# Antibody mutations at the interface with Cphy_2398

A cysteine on a strand, flanked by phenylalanines, marked this site on the UPF0102 protein Cphy_2398 from Lachnoclostridium phytofermentans. The binder was an antibody Fv. All structures, contacts and binding outcomes described here came from computation, not measurement.

Target sequence: MNKKVEGLTKETEAANYLSEQGYQILARNYRCRLGEIDIVARENGYLVFVEVKYRTNVEKGFPEEAITIQKQRRITNTAKYYLLVNRLPESTPCRFDVVVMLKEEIRLIKNAFDAYGS

Starting design: VH: EVQLVQSGAEVKKPGSSVKVSCKASGGTFSEHYYSWVRQAPGQGLEWMGAILPLFGVTNYAQKFQGRVTITADESTSTAYMELSSLRSEDTAVYYCARKKFGSVHFEYWGQGTLVTVSS VL: NFMLTQPHSVSESPGKTVTISCTRSSGSIGSYFVQWYQQRPGSAPTTVIYEGNKRFSGVPDRFSGSIDSSSNSASLTISGLKTEDEADYYCQSGDDSSNDWIFGGGTKLTVL

The predicted pose of the binder on its target:
């Protein structure tokens, strides 16, 4: 029995939520020298790169969805490397989503940001 | 803002080669795909290939494999397309084009470079 | 590879509606995104429709795209036709088997 279910990480909880939303999870904690991507998935004909954010501050409502420009650049370049290594064509439709977690509530933001340099 | 500025028109003899340049503005040159698309007079569009300078990776359309070489110079933010063994049917306007990562269409195009191959 | 076949030309009067077809020779039209480009004389192409039916930024809402699986075709429809719509129009698609970007042969739209 995997006792890590008792102490589920935010990223595991997000991956389970995405699967329930019809995402096919392809990779988790994908890393290279350029950066890291929390979840790589396929959904509705897109290859989707997902950033998971967790907030505990409920006084201001749901957490802000913003991802810093530097983080967007690192995610974008890591995604390009994912395509290269997996032999996916440059024309592959891709999207950047954010999963925001506030306590027990989960919010999925599709197309949360454009590829850096757009 | 993104701008792609191409080199000027060229007249070439059959059997020679041509090298067209595409200077990109807007920073982060190496982090974008640069494609080459040509259009013969009165004809449609034809994708030739692309480069991603960040990894030095090129992809060529099967029709042009072995005749086209696409390169990039990061110090000048310039992509190049070289086509060898020119024939009269290679007379065309040659465009460089760029797309946002993950999109399915080219948002940015150069002004085009007319290459005329005649004896 | 596959081919995308378009009519060579179409014409219609200002204010009317025109539809330009794009028929795929092999593989399902609905399995891969279809783009439409507009090209005026002496200019580079510009995107009007992407992902089958999405308008690119700044494109008037009288331009629309659609997919018809039964005829294995895509269509570009321009309503309220204006003289400024006179241009060449190209569809484009791809498939899993290559990195190639395949364009249709183009359609010359004349507004009379």
């Amino acid at each position: 029995m995997n006792k890590k279910v008792e102490g589920l990480t935010k990223e595991t909880e997000a991956a389970n939520y995405l699967s329930e939303q019809g995402y096919q999870i392809l990779a988790r904690n994908y890393r290279c020298r350029l950066g890291e991507i929390d979840i790589v998935a396929r959904e509705n004909g897109y290859l989707v790169f997902v950033e998971v954010k967790y907030r505990t501050n409920v006084e201001k409502g749901f957490p802000e969805e913003a991802i810093t420009i530097q983080k967007q650049r690192r995610i974008t370049n890591t995604a390009k490397y994912y395509l290269l290594v997996n032999r996916l064509p440059e024309s592959t439709p891709c999207r950047f989503d954010v999963v925001v977690m506030l306590k027990e509530e989960i919010r999925l933001i599709k197309n949360a940001f454009d590829a850096y340099g757009s | 803002e993104v701008q792609l500025v191409q080199s000027g028109a060229e007249v070439k003899k059959p059997g020679s080669s041509v090298k067209v340049s595409c200077k990109a503005s807007g920073g982060t040159f190496s982090e974008h795909y640069y494609s080459w698309v040509r259009q013969a007079p009165g004809q449609g569009l034809e994708w030739m290939g692309a480069i991603l300078p960040l990894f030095g990776v090129t992809n060529y359309a099967q029709k042009f494999q072995g005749r086209v070489t696409i390169t990039a110079d990061e110090s000048t933010s310039t992509a190049y397309m070289e086509l060898s063994s020119l024939r009269s049917e290679d007379t065309a306007v040659y465009y460089c084009a760029r797309k946002k990562f993950g999109s399915v269409h080219f948002e940015y195009w150069g002004q085009g470079t007319l290459v005329t191959v005649s004896s | 590879n596959f081919m995308l076949t378009q009519p060579h030309s179409v014409s219609e009067s200002p204010g009317k509606t025109v539809t330009i077809s794009c028929t795929r020779s092999s593989g399902s039209i609905g399995s891969y995104f279809v783009q439409w480009y507009q090209q005026r004389p002496g200019s580079a192409p510009t995107t009007v429709i992407y992902e089958g039916n999405k308008r690119f930024s700044g494109v008037p809402d009288r331009f629309s795209g659609s997919i018809d699986s039964s005829s294995n075709s895509a269509s570009l429809t321009i309503s309220g036709l204006k003289t400024e719509d006179e241009a060449d129009y190209y569809c484009q698609s791809g498939d899993d088997s290559s990195n190639d970007w395949i364009f249709g042969g183009g359609t010359k739209l004349t507004v009379l």

Numbering runs sequentially along each chain. Binder residues are labelled heavy or light, and all others belong to the target.

In the starting design, heavy Gly102 formed a backbone hydrogen bond with that cysteine, Cys94, while heavy Phe101 filled the adjoining hydrophobic pocket. Heavy Phe55 lay against a target helix, and the light chain covered Tyr46 and the loop from Pro89 to Pro93. Each design was built on and compared with the best so far, called the reference.

## Heavy Glu31Gln + Lys99Arg

Heavy Glu31Gln + Lys99Arg came out level with the reference in the prediction and was not kept. In CDR-H1, the glutamine exchanged a salt bridge with target Arg73 for hydrogen bonds to Asn77 and Lys80 and contact with Tyr116. In CDR-H3, the arginine replaced packing against Glu90 with a salt bridge to it.

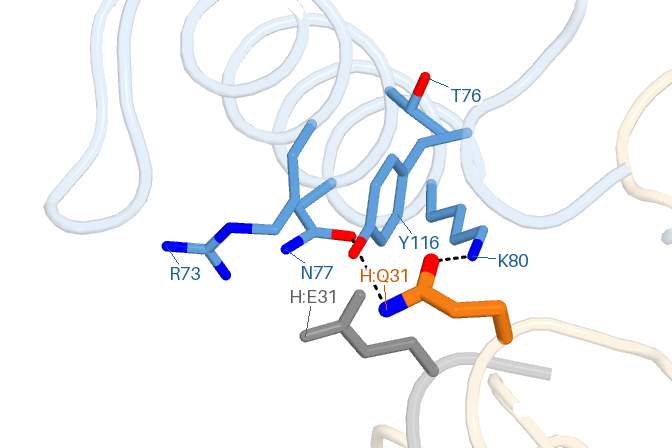
Heavy Glu31Gln, with the old side chain gray, the new one orange, and target Arg73, Thr76, Asn77, Lys80 and Tyr116 blue. Dashes in these pictures mark polar contacts in a single prediction; the description keeps to bonds found in a majority of the models.

## Heavy Lys99Arg

Alone, heavy Lys99Arg left predicted binding about the same, and the reference stood. Arginine preserved the lysine's hydrogen bond to the Glu90 backbone and added a salt bridge, while heavy Lys100 paired with Asp114. Such charge pairs may barely repay the cost of shedding water.

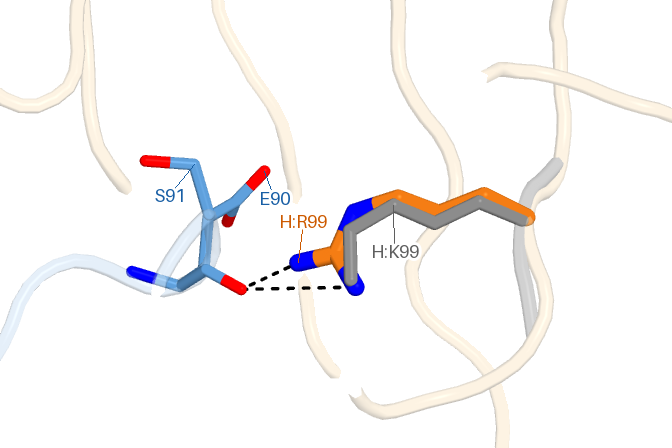
Heavy Lys99Arg beside target Glu90 and Ser91.

## Heavy Glu31Gln

Heavy Glu31Gln outperformed the reference in silico and was carried forward. The Arg73 salt bridge again gave way to hydrogen bonds with Asn77 and Lys80 and packing against Tyr116. Nearby, heavy Thr28 and heavy His32 gained hydrogen bonds to the Gly117 backbone. An amide both donates and accepts hydrogen bonds, which may suit this polar patch better than a carboxylate. The contacts did not explain why the earlier pairing with heavy Lys99Arg showed no gain.

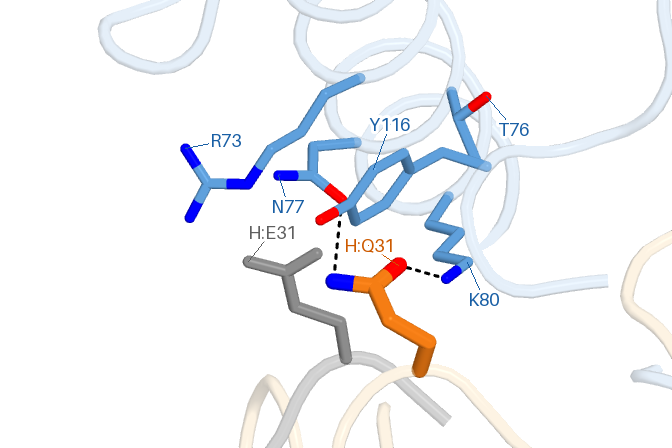
Heavy Glu31Gln among target Arg73, Thr76, Asn77, Lys80 and Tyr116.

## Heavy Tyr33Arg

The prediction put heavy Tyr33Arg slightly behind, so it was dropped. The CDR-H1 tyrosine had rested against Glu90, and arginine added a salt bridge to that contact. However, light Trp101 lost a hydrogen bond to Glu90, and heavy Thr28 lost its bond to Gly117. A rigid ring may have supported its neighbours better than a flexible cation.

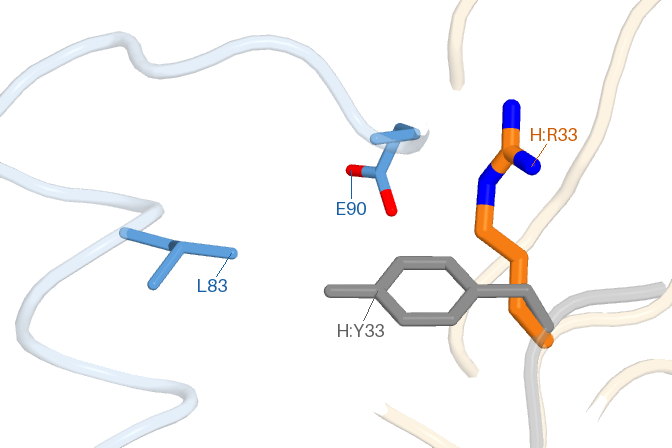
Heavy Tyr33Arg with target Leu83 and Glu90.

## Heavy His32Asn

Heavy His32Asn was predicted to bind more tightly and joined heavy Gln31 in the reference. Histidine and asparagine both hydrogen-bonded to the Gly117 backbone, so the visible changes lay nearby. Heavy Thr28 now bonded to Gly117 through its own backbone, and heavy Gln31 also touched that glycine. The smaller side chain probably let CDR-H1 settle closer to the target's tail.

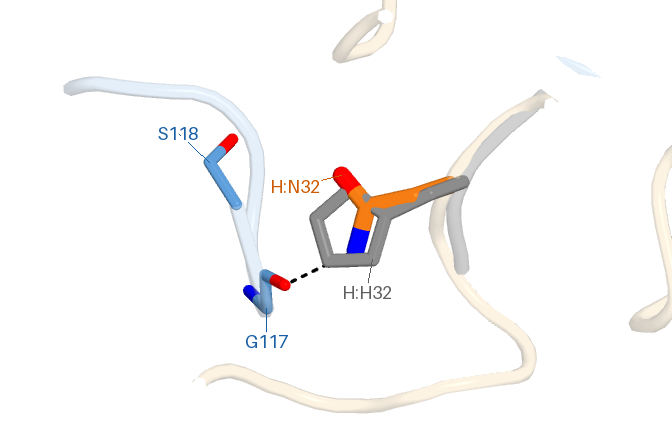
Heavy His32Asn next to target Gly117 and Ser118.

## Heavy Lys99Arg with heavy Gln31 and Asn32 in place

On this reference, heavy Lys99Arg made no appreciable difference in silico and was left out. A salt bridge replaced the lysine's packing against Glu90, heavy Lys100 reached Asp114, and light Asn99 bonded to the Glu90 backbone. Extra polar contacts again brought no net benefit.

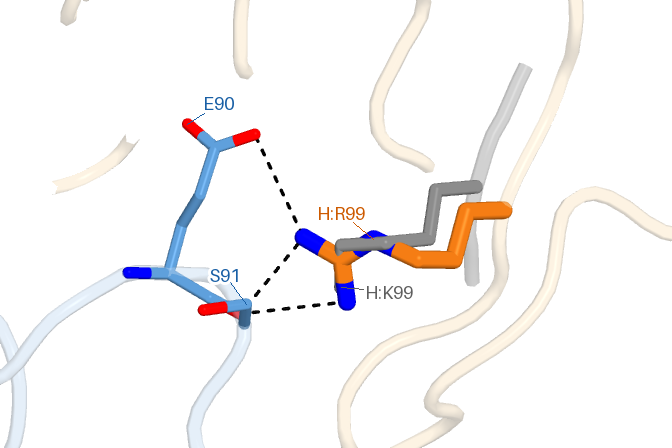
Heavy Lys99Arg with target Glu90 and Ser91.

## Heavy Gly102Val

Heavy Gly102Val underperformed in silico and was discarded. Valine brought CDR-H3 into contact with Cys94, Phe96 and Asp114, but the glycine's backbone hydrogen bond to Cys94 disappeared. A branched side chain probably held the loop away from the strand, at a cost the new packing could not cover.

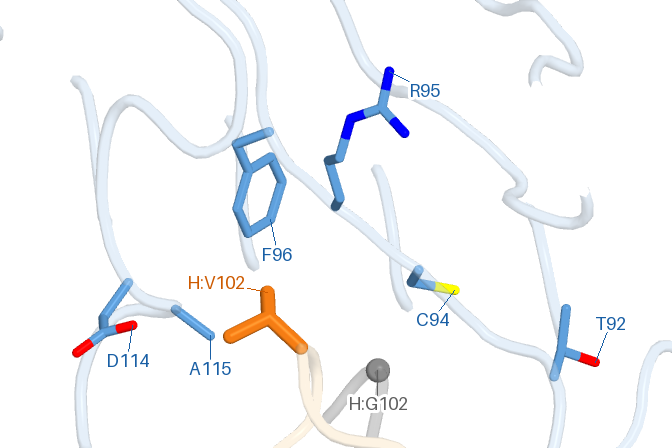
Heavy Gly102Val among target Thr92, Cys94, Arg95, Phe96, Asp114 and Ala115.

## Heavy Ser103Lys + light Asp96Ser

Heavy Ser103Lys + light Asp96Ser roughly tied with the reference in the prediction, and neither was retained. Heavy position 103 only grazed Glu90 and Ser91 with either side chain. Light position 96, in CDR-L3, went from no consistent contact to brushing Pro89. Both seemed too peripheral for their charge to matter much.

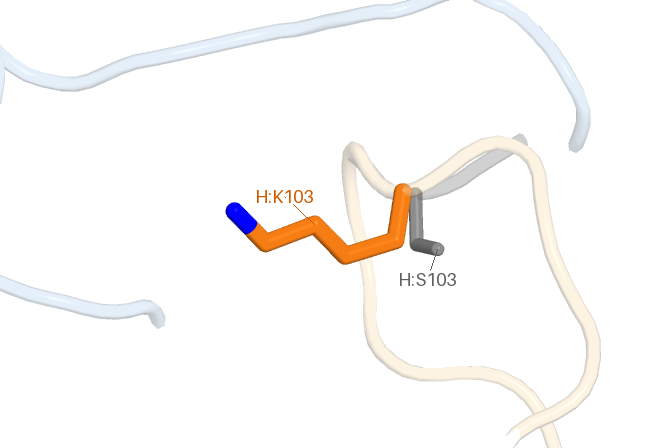
Heavy Ser103Lys, with no target residue near enough to draw.

## Heavy Arg98Phe

Predicted binding held steady with heavy Arg98Phe, which was not adopted. This CDR-H3 arginine had bonded to Gly117 in the starting design but by now only skimmed Gly117 and Ser118. Phenylalanine made no lasting contact, and apparently little was lost.

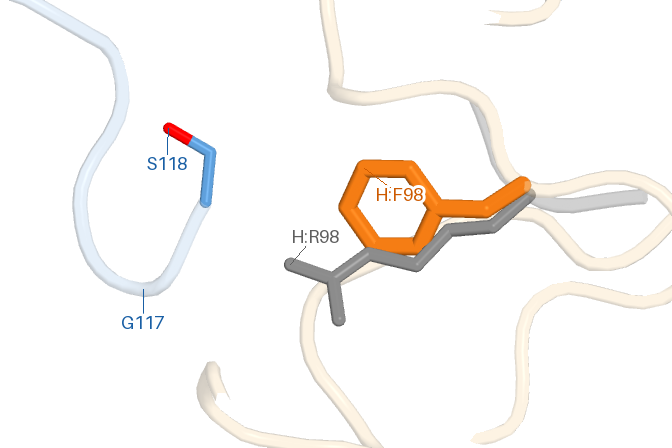
Heavy Arg98Phe near target Gly117 and Ser118.

## Heavy Lys99Arg + light Trp101Phe

Heavy Lys99Arg + light Trp101Phe probably underperformed in silico, and the reference stayed. Arginine added its Glu90 salt bridge, and the smaller CDR-L3 ring still lay against Ser91. Light Tyr32 gained hydrogen bonds to Ser91, while heavy Phe55 lost contact with Leu84. That hydrophobic loss may have mattered, but neither mutation could be blamed alone.

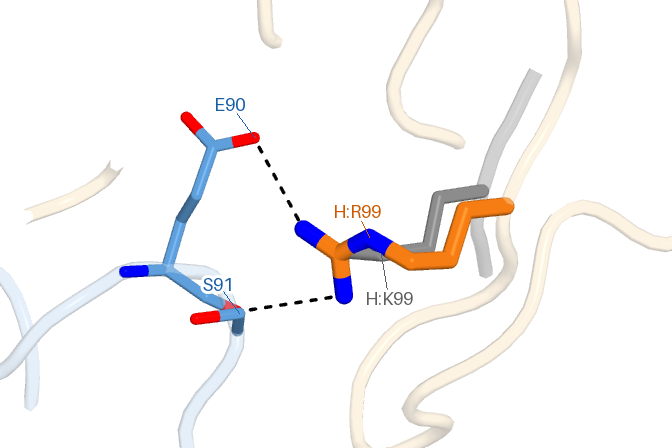
Heavy Lys99Arg alongside target Glu90 and Ser91.

## Light Glu51Tyr

Light Glu51Tyr was predicted to bind more weakly and was set aside. The CDR-L2 glutamate had both hydrogen-bonded to and packed against Tyr46. Tyrosine scarcely reached Tyr46 or Pro93, and light Lys54 also lost its bond to Tyr46. The target's hydroxyl appeared better served by a carboxylate acceptor than by another bulky ring.

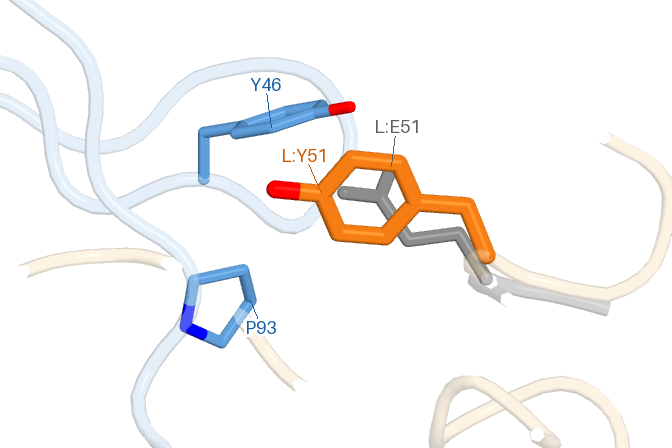
Light Glu51Tyr with target Tyr46 and Pro93.

## Light Trp101Asn

Light Trp101Asn came out behind in the prediction, so tryptophan remained. Asparagine gave up the packing against Ser91 for a hydrogen bond to Glu90. Heavy Lys99 also traded its packing and backbone bond with Glu90 for a salt bridge. A broad aromatic face probably helped seat this target loop in a way that a small amide could not.

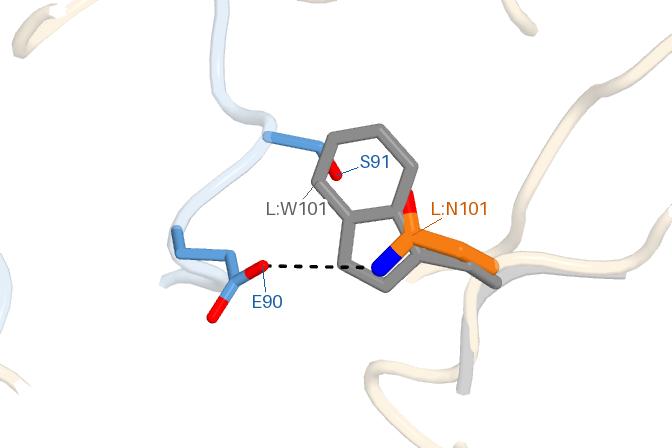
Light Trp101Asn beside target Glu90 and Ser91.

## Light Asp95Ile

With light Asp95Ile, the design matched the reference in silico and went no further. Aspartate and isoleucine each made only glancing contact with Pro89, suggesting that this edge of CDR-L3 was largely indifferent to polarity.

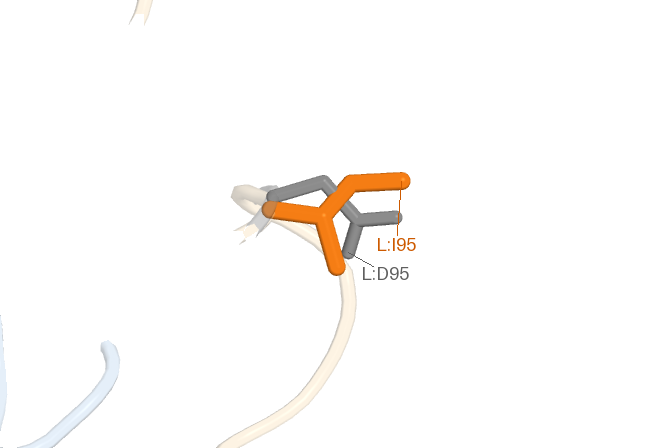
Light Asp95Ile, with no target residue close enough to show.

## Light Asp96Ser + Trp101Phe

Light Asp96Ser + Trp101Phe was predicted to bind about as tightly as the reference and was not kept. Serine merely brushed Pro89, while phenylalanine maintained the Ser91 contact and also leaned on Glu90. Beside the asparagine result, this suggested that a smaller aromatic ring could serve at light position 101, at least in this combination.

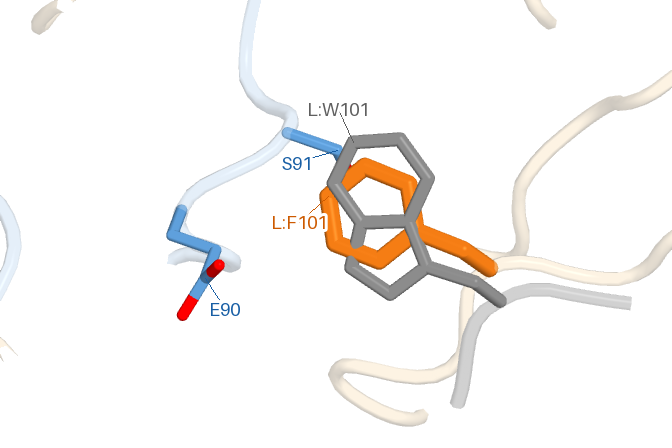
Light Trp101Phe against target Glu90 and Ser91.

## Heavy Thr28Ser

Heavy Thr28Ser finished even in the prediction, leaving the reference unchanged. Serine retained both the backbone hydrogen bond and the packing with Gly117, so the threonine's methyl group seemed dispensable. Heavy Phe55 lost its Leu84 contact here without an evident penalty, weakening that explanation for the heavy Lys99Arg + light Trp101Phe result.

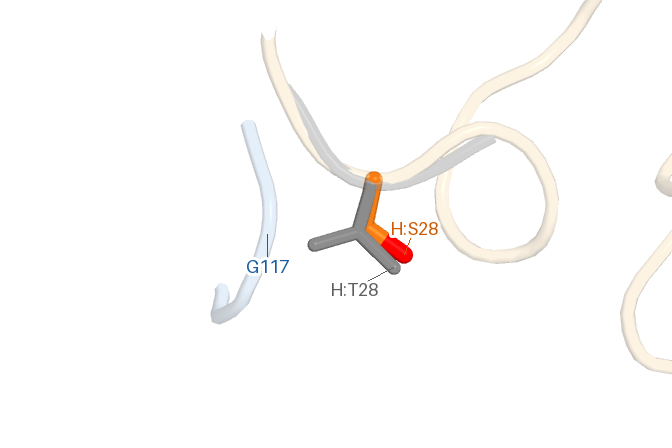
Heavy Thr28Ser next to target Gly117.

## Light Lys54Leu

Light Lys54Leu had little effect on predicted binding and was not carried forward. Leucine lost the lysine's hydrogen bond to Tyr46 and found no other steady partner. Light Glu51, which kept its contacts, therefore looked like the more important CDR-L2 partner for that tyrosine.

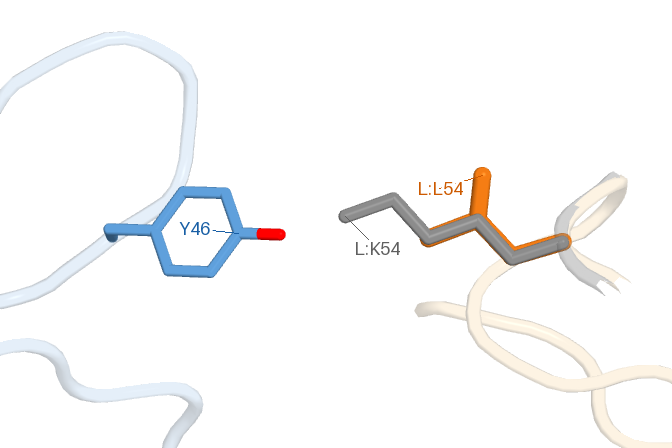
Light Lys54Leu near target Tyr46.

## Heavy Thr28Gln + Gly102Asn

Heavy Thr28Gln + Gly102Asn fell behind in the prediction, and both were dropped. Glutamine kept the Gly117 contacts and added packing and a hydrogen bond with Tyr116. Asparagine touched Phe96 and bonded to Asp114 and the Ala115 backbone, but lost the backbone bond to Cys94. The mutations were not separated, although the same loss with valine made heavy position 102 the likelier cause.

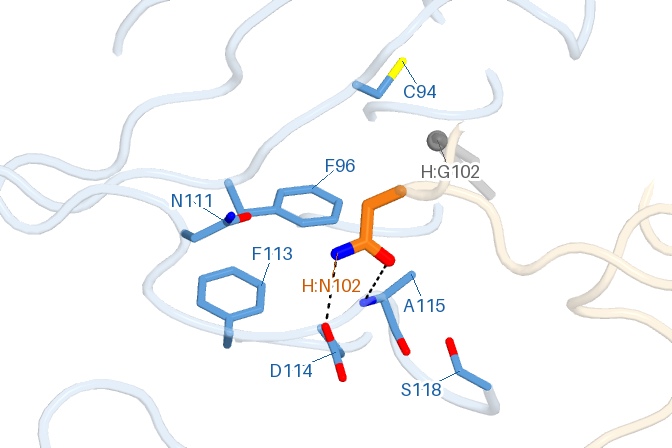
Heavy Gly102Asn among target Cys94, Phe96, Asn111, Phe113, Asp114, Ala115 and Ser118.

## Heavy Thr28Ile + Lys99Arg

Heavy Thr28Ile + Lys99Arg slightly outperformed the reference in silico, and both were kept. Isoleucine preserved the backbone bond to Gly117 and extended its packing to Tyr116, whose ring offers a natural surface for a hydrophobic side chain. Arginine again formed the Glu90 salt bridge. Since it had been neutral alone on this reference, the small gain plausibly came from isoleucine, by itself or together with the arginine.

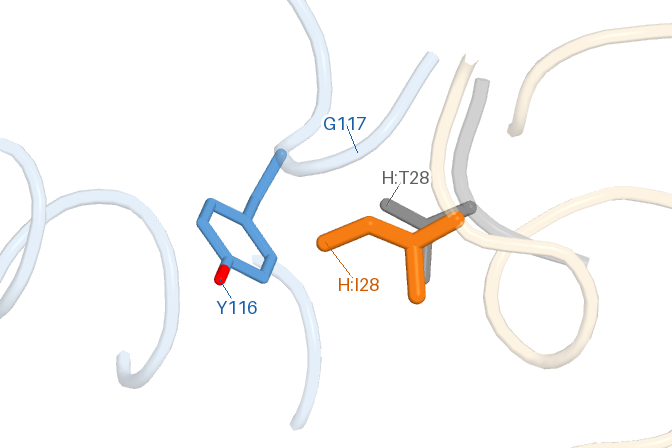
Heavy Thr28Ile against target Tyr116 and Gly117.

## Heavy Thr28Ile + Glu31Gln + His32Asn + Lys99Arg

The best design overall combined these heavy-chain mutations with an unchanged light chain. It came out far ahead of the starting design in the prediction, and its interface was modelled with confidence.

Final design: VH: EVQLVQSGAEVKKPGSSVKVSCKASGGIFSQNYYSWVRQAPGQGLEWMGAILPLFGVTNYAQKFQGRVTITADESTSTAYMELSSLRSEDTAVYYCARRKFGSVHFEYWGQGTLVTVSS VL: NFMLTQPHSVSESPGKTVTISCTRSSGSIGSYFVQWYQQRPGSAPTTVIYEGNKRFSGVPDRFSGSIDSSSNSASLTISGLKTEDEADYYCQSGDDSSNDWIFGGGTKLTVL

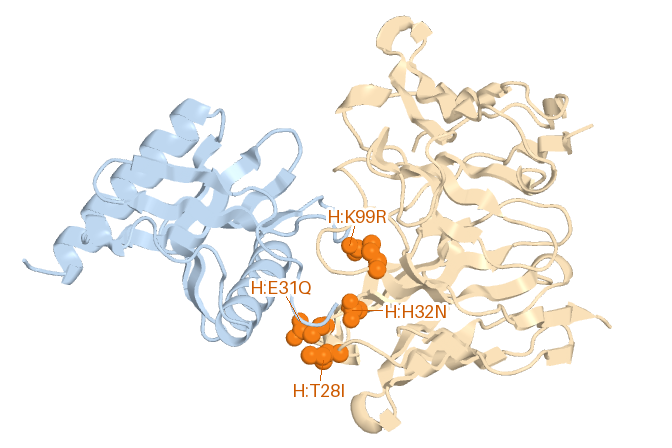
The whole final complex, with the target pale blue, the binder pale orange, and side chains that differ from the start as orange spheres.

## What the predictions favored

The favored designs kept heavy Phe101 in the pocket lined by target Phe49, Ala79, Lys80, Leu83, Cys94, Phe96 and Ala115. Heavy Phe55 lay across Leu34, Lys80, Tyr81 and Leu84, and light Phe33 across Tyr46 and Pro93. These rings were never mutated, so their importance was inferred from contacts alone.

The gains centred on CDR-H1 and the target's Tyr116 and Gly117. The predictions favored glutamine at heavy 31, asparagine at heavy 32 and, more tentatively, isoleucine at heavy 28. They also favored keeping glycine at heavy 102 for the backbone bond to Cys94, glutamate at light 51 for Tyr46, an aromatic ring at light 101 (most safely tryptophan) and, mildly, tyrosine at heavy 33. Either lysine or arginine served at heavy 99.

Peripheral charge changes and extra salt bridges to Glu90 brought no predicted gain of their own. The changes to avoid were those that gave up the Cys94 backbone bond, the glutamate on Tyr46 or the ring against Ser91, even when new contacts appeared in their place.